The surface this binder covered was a largely helical patch on a DUF3969 family protein from Bacilli, with acidic side chains lying beside a hydrophobic strip.

The target, possibly one domain of that protein: MNNKQSLEKIILIKILGIVNALEENLITIEEAEKILFSPYTIELLKTKKVSNEVLDILILGTELEDVLSLIPDKLNDSLSEIKQLSFQLLKQKNKYEIDDKVLR

The starting minibinder, 76 residues long: QPTPRQLELLAVVAEKVKRIELERGEYMSEFEYIEEFKKMLRGLSIRLLRALLADPSFTNPDFRYAAREVLEEKEQ

The predicted pose of the binder on its target:
Amino acid sequence: MNNKQSLEKIILIKILGIVNALEENLITIEEAEKILFSPYTIELLKTKKVSNEVLDILILGTELEDVLSLIPDKLNDSLSEIKQLSFQLLKQKNKYEIDDKVLR
Amino acid sequence: QPTPRQLELLAVVAEKVKRIELERGEYMSEFEYIEEFKKMLRGLSIRLLRALLADPSFTNPDFRYAAREVLEEKEQ
Repeated sequence: MNNKQSLEKIILIKILGIVNALEENLITIEEAEKILFSPYTIELLKTKKVSNEVLDILILGTELEDVLSLIPDKLNDSLSEIKQLSFQLLKQKNKYEIDDKVLR
Repeated sequence: QPTPRQLELLAVVAEKVKRIELERGEYMSEFEYIEEFKKMLRGLSIRLLRALLADPSFTNPDFRYAAREVLEEKEQ
């Protein structure tokens, strides 16, 4: 099993869950930052050699507070962009199994 | 280095700075002027504040002062 591919698959699934919760107003951007969309998470995942494509999605997540502050009418567009990029990458990983050691 | 979204956000900040500059020309004290910049800046991420300070096109010294002070507040 490729531990990097399994980790990226898990991260993409978490991103989709957080975006859905944000779209439904079930969590705030501050909560999404505490869960995943933070500079701390990005730096941690760099040390685990996560691909730039996944890291770029996380960067878009960290920008959501700026979008809300400056161009709030584009917040839904930003959430949709994050979701669609995550779908694209997750489709590329449909043949990789999640490693039990990564989650358990 | 800047993402396409970050470039868009920087352009929005530049437009807001120009609007505040225009409003100053009438009745705003120096303190009120700096506070108007700070109100806008306090909602922004540390990452964007650093990008603003690194961008030489933001030439207004009162704006840059406000951005530096807000960045220091957030880093405390």

The binder's first helix lay along the target's Val67, Leu70 and Ile71, while a loop and the start of its third helix met the target's Glu63, Glu65 and Asp66. Every structure and outcome you will meet here was computed rather than measured. Each step mutated the best design so far.

## Step 1: Glu8 and Leu44

Carrying E8L+L44Y, the complex appeared far less stable in the prediction. The binder's Glu8 had formed a salt bridge with the target's Lys74, which leucine cannot do, and Leu44 had rested on the target's Leu70. No reliable pose emerged, so the new contacts were unknown.

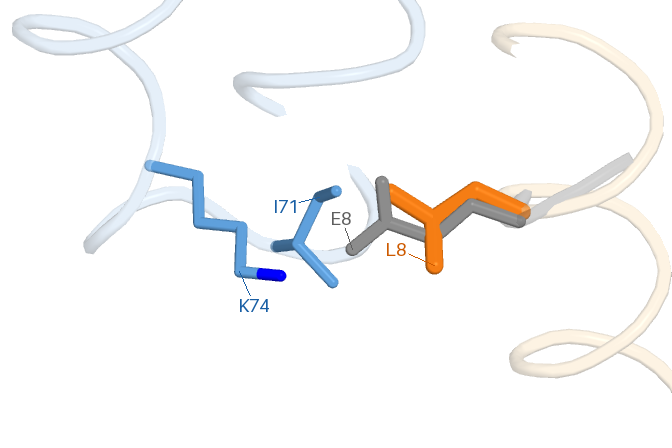
E8L near the target's Ile71 and Lys74, overlaid on the earlier pose, with the old side chain gray, the new one orange and target residues blue. Each close-up shows one of several predicted models, with close polar atoms joined by dashes; only those that persist from model to model count as bonds in the text.

## Step 2: Three leucines

Against the target, L9I+L44T+L48I made for a much worse predicted binder, with no dependable pose. The binder's Leu9 had reached the target's Asp66, Val67, Leu70 and Ile71, with Leu44 on Leu70 and Leu48 on Asp66. All three replacements branch close to the backbone, which may have spoiled the fit.

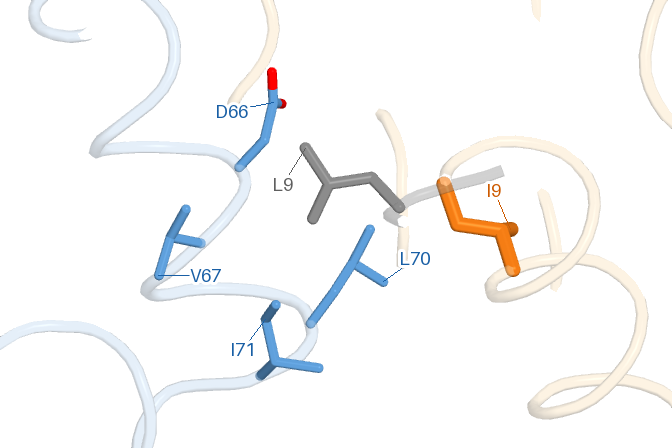
L9I overlaid on the earlier pose, beside the target's Asp66, Val67, Leu70 and Ile71.

## Step 3: Gln6 and Arg47

With Q6N+R47M included, the binder was expected to track the best design so far closely. Position 6 only grazed the target's Glu63 either way. Met47 gave up arginine's salt bridge to Glu63 and settled against the target's Pro39 and Thr62, suggesting that the bridge was replaceable. Neither mutation was kept.

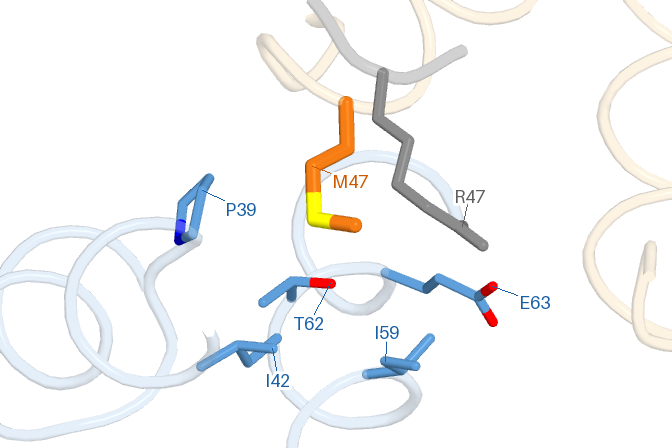
R47M with the target's Pro39, Thr62 and Glu63.

## Step 4: Glu8 and Met40

Judged against the best design so far, the E8D+M40F variant's predicted hold was looser. The shorter Asp8 kept the salt bridge to the target's Lys74 but stopped packing against it and Ile71. Phe40 leaned on the target's Leu70 while the binder's Val13 and Lys16 left it, so the ring may have displaced existing contacts.

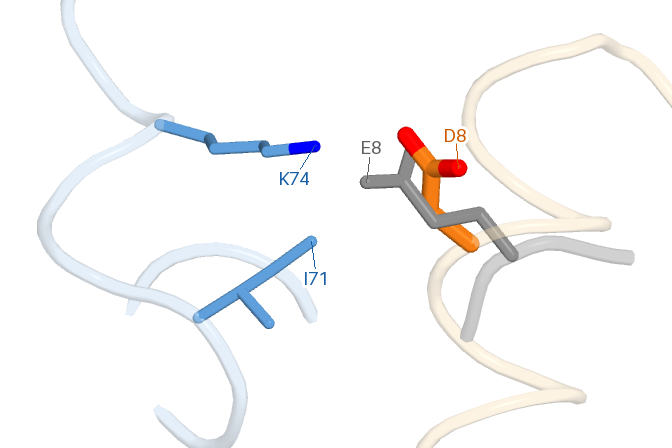
E8D beside the target's Ile71 and Lys74.

## Step 5: Arg5 and Ser45

With R5D+S45Y, the modelled complex looked far less stable and had no trustworthy pose. The binder's Arg5 had lain against the target's Glu63 and Val67 and hydrogen-bonded to Ser78; aspartate would bring negative charge near Glu63. Tyrosine might also crowd the spot where the binder's Ser45 hydrogen-bonded to Asp66.

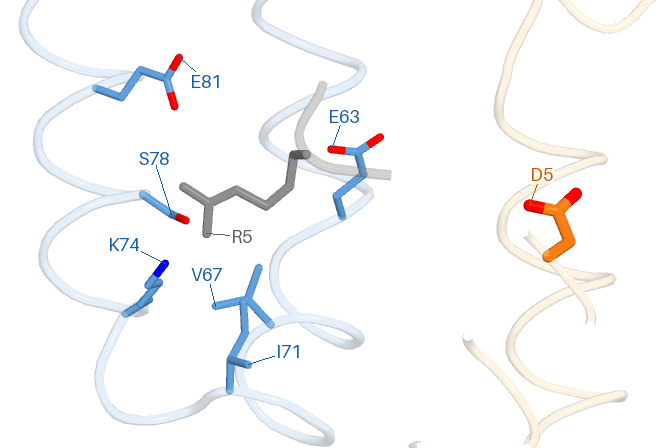
R5D overlaid on the earlier pose, with target residues including Glu63, Val67 and Ser78.

## Step 6: Leu9, Val12 and Leu48

L9Y+V12A+L48F made for a far weaker predicted binder. Leu9 and Val12 had together covered the target's Leu70 and Ile71, and Leu48 had met its Asp66. Enlarging one side chain on the first helix while shrinking its neighbor plausibly disrupted that cover, but without a convincing pose I cannot separate the three mutations.

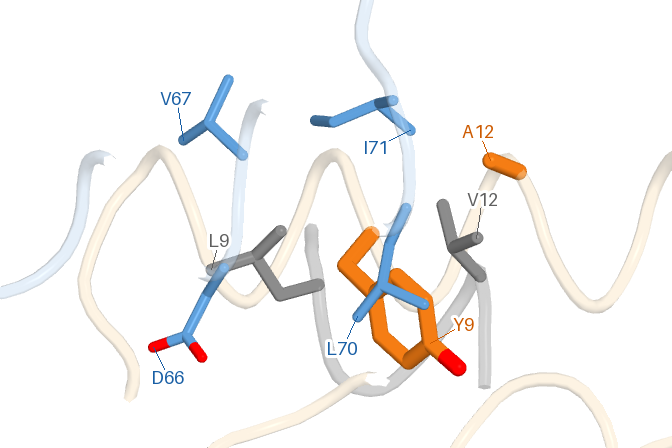
L9Y and V12A with the target's Asp66, Val67, Leu70 and Ile71.

## Step 7: Glu8 and Gly43

Once E8N+G43Q went in, the binder was expected to fall far short of the best design so far. Neutral Asn8 lost the salt bridge to the target's Lys74 and hardly reached Ile71. Gln43 preserved the backbone hydrogen bond to the target's Ser69, though replacing glycine may have strained the loop. The binder's Arg5 gained a salt bridge to Glu81, apparently too little to compensate.

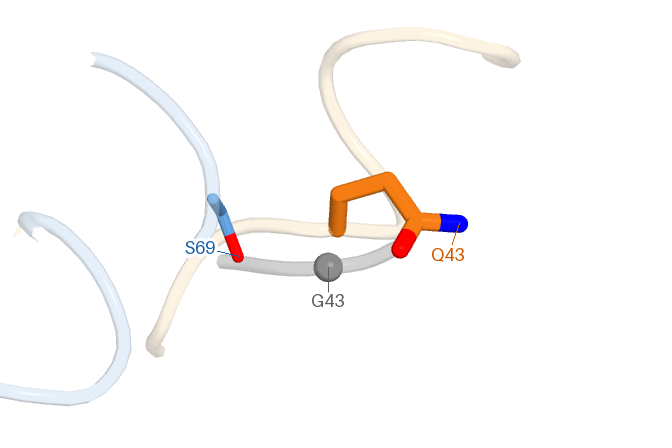
G43Q beside the target's Ser69.

## Step 8: Arg5 and Leu9

The R5Y+L9I variant's computed hold was much looser, and its pose was uncertain. Tyrosine removed the positive charge near the target's Glu63, while isoleucine reshaped the side chain facing its hydrophobic strip. Either could have been responsible.

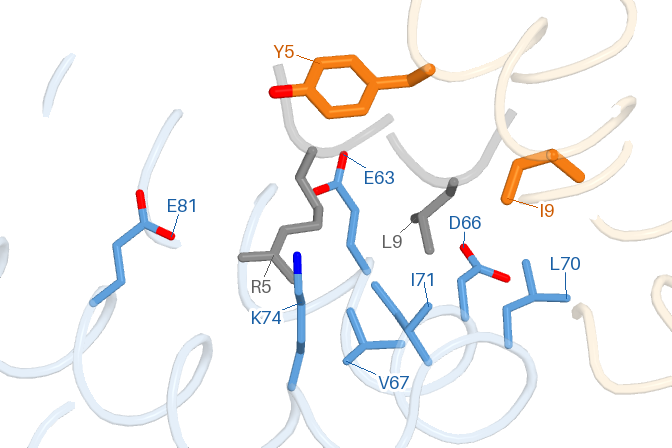
R5Y and L9I overlaid on the earlier pose, with target residues including Glu63, Val67, Leu70 and Ile71.

## Step 9: Thr3, Arg5 and Leu44

Carrying T3W+R5Q+L44K, the complex was predicted to be far less stable, with no clear placement of the binder. Thr3 had hydrogen-bonded to the target's Glu63, and tryptophan lacks that small hydroxyl. Gln5 removed a nearby positive charge, and Lys44 put a charge where leucine had met the target's Leu70, a likely mismatch.

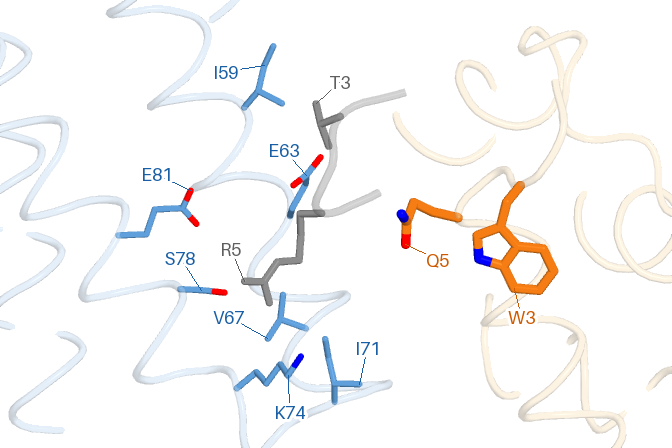
R5Q and T3W overlaid on the earlier pose, with target residues including Glu63, Val67 and Ser78.

## Step 10: Arg5, Lys16 and Glu26

Against the target, R5K+K16A+E26S made for a better predicted binder, and it became the best design so far. Lys5 stayed positive and on the target's Glu63, but let go of Val67 and Ser78. Ala16 no longer reached Leu70, and position 26 had no lasting target contact before or after. The binder's Arg47 traded its Glu63 salt bridge for packing on Pro39 and a hydrogen bond to Thr62. These contacts do not explain the gain.

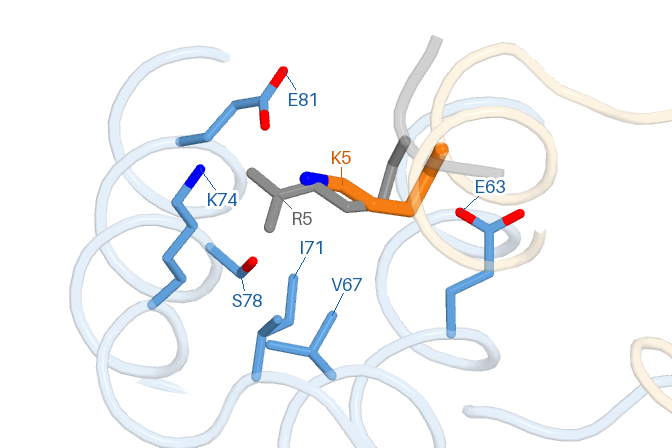
R5K with target residues including Glu63, Val67 and Ser78.

## Step 11: Val12 and Ser45

With V12E+S45Y included, the binder was expected to underperform the new best design badly, and no reliable pose was found. Glutamate put a charge where Val12 had touched the target's hydrophobic Ile71. Tyrosine again replaced the serine bonded to the target's Asp66, perhaps with too much bulk.

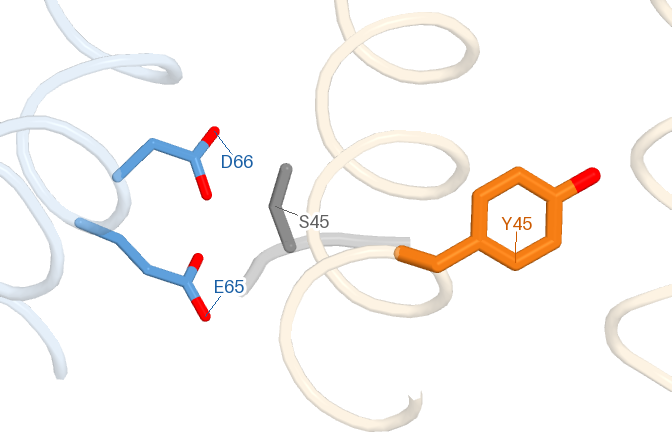
S45Y overlaid on the earlier pose, near the target's Glu65 and Asp66.

## Step 12: Thr3, Leu44 and Leu48

Judged against the best design so far, T3H+L44S+L48N had a far looser predicted hold and an unresolved pose. Histidine replaced the threonine bonded to the target's Glu63. The leucines that had lain on its Leu70 and Asp66 both became smaller and polar, probably costing buried surface.

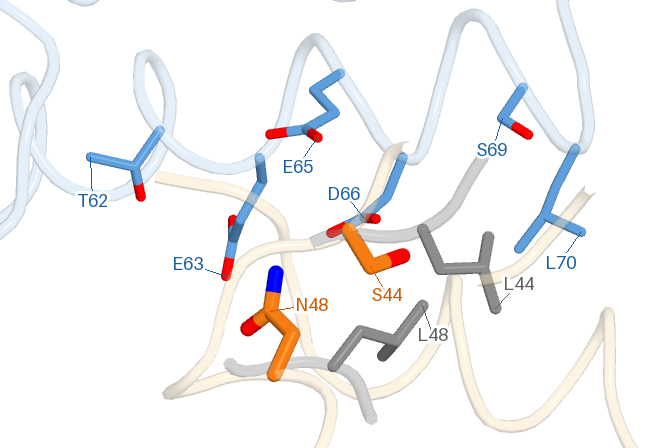
L44S and L48N overlaid on the earlier pose, with target residues including Asp66 and Leu70.

## Step 13: Met40, Arg47 and Leu48

Carrying M40F+R47E+L48F, the modelled complex appeared far less stable. Met40 had just brushed the target's Ser69 and Leu70, Arg47 had met Pro39 and Thr62, and Leu48 had covered Asp66. Repulsion between the binder's Glu47 and the target's Glu63 is plausible, but with no dependable pose and two added rings, the cause stayed open.

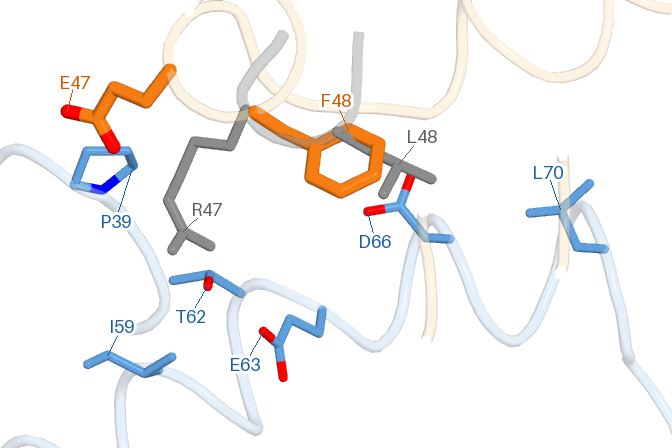
R47E and L48F overlaid on the earlier pose, with target residues including Thr62, Glu63 and Asp66.

## Step 14: Arg42, Ser45 and Arg47

R42K+S45T+R47K made for an essentially unchanged predicted binder, and was not carried forward. Position 42 stayed out of steady contact. Thr45 kept both kinds of hydrogen bond, backbone and side chain, to the target's Asp66, and added packing against it and Glu65. Lys47 still bonded to Thr62 and exchanged Pro39 for a salt bridge to Glu63.

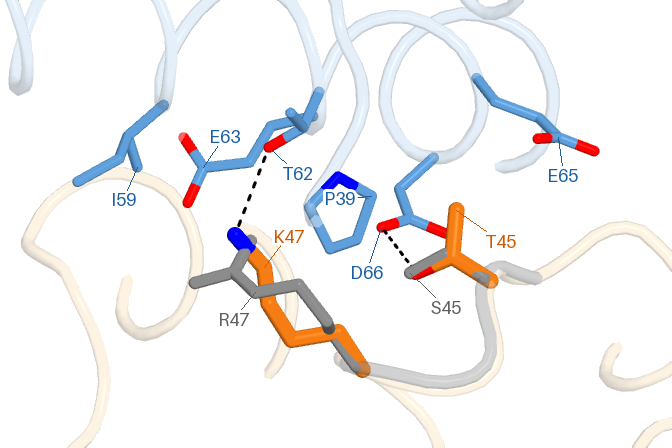
S45T and R47K with target residues including Thr62, Glu63, Glu65 and Asp66.

## Step 15: Leu9 and Val13

With L9V+V13A, the binder was expected to trail the best design so far by a wide margin. Val9 no longer reached the target's Val67, and Ala13 scarcely met Leu70. The binder's Lys5 picked up Val67 and its Glu8 picked up Ile71, yet the thinner hydrophobic cover seems to have mattered more.

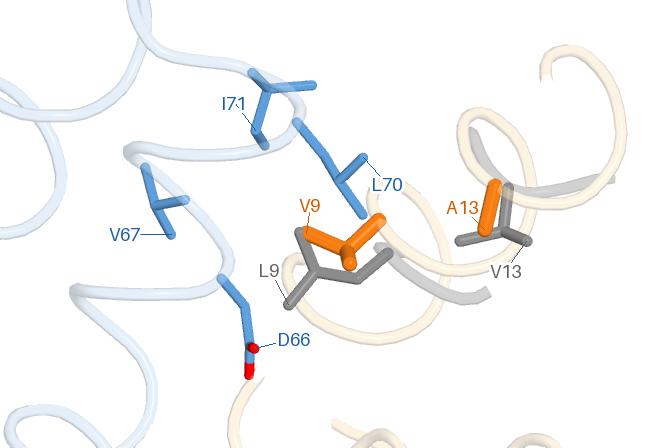
L9V and V13A facing the target's Asp66, Val67, Leu70 and Ile71.

## Step 16: Ser45 and Leu48

Judged against the best design so far, the S45T+L48F variant's predicted hold was firmer, and both mutations were kept. Thr45 again added packing to its hydrogen bonds with the target's Asp66, and Phe48 spanned Asp66 and Leu70. The binder's Lys5 gained Val67 and its Leu44 gained Asp66, although Gly43 lost its bond to Ser69. Fuller packing may explain the gain, but neither mutation was tested alone. Phe48 had also appeared in two much weaker predicted binders, so its partners evidently mattered.

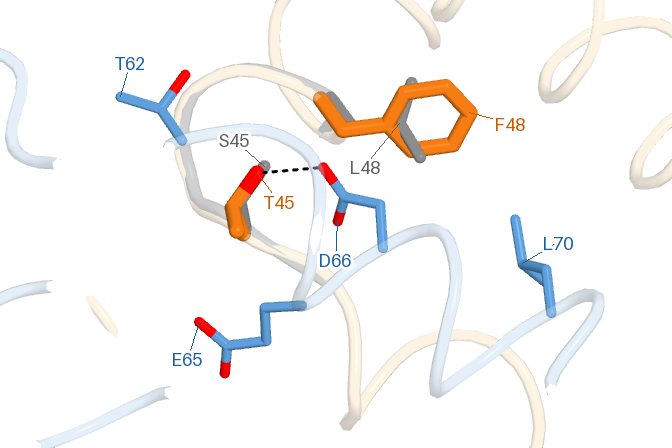
S45T and L48F with the target's Thr62, Glu65, Asp66 and Leu70.

## The design and its target

The best design overall carried R5K+K16A+E26S+S45T+L48F. It was predicted to bind far better than the start, with a confidently modelled interface.

Its sequence: QPTPKQLELLAVVAEAVKRIELERGSYMSEFEYIEEFKKMLRGLTIRFLRALLADPSFTNPDFRYAAREVLEEKEQ

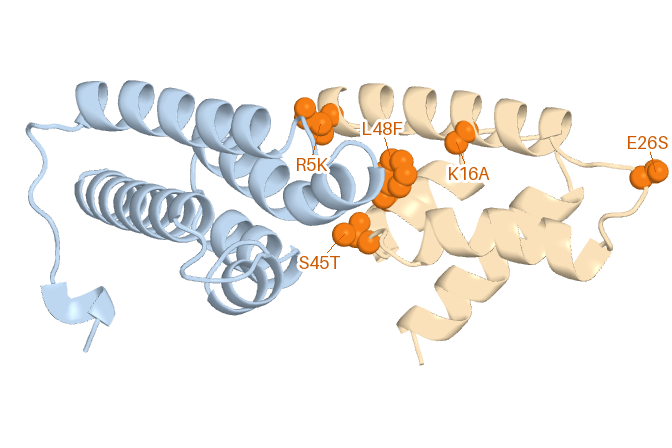
The whole final complex, with the target pale blue, the binder pale orange and side chains differing from the start as orange spheres.

So what does this target want? Mutations always came in groups, so these preferences are inferences. The predictions favor hydrophobic cover of its Val67, Leu70 and Ile71 by the binder's Leu9, Val12, Val13 and Leu44. Every variant altering one of those fared far worse.

Around the target's Asp66, they favor a small hydroxyl side chain at binder position 45 and a large hydrophobic one at 48, best as threonine with phenylalanine. Near its Glu63, they favor the binder's Thr3 and a positive residue at 5. Position 47 accepted arginine, lysine or methionine. Glu8 seems worth keeping, although it made no steady contact in the final model.

The predictions argue against acidic residues at 5 or 47, tyrosine at 45, and shrinking or charging the side chains that cover the hydrophobic strip.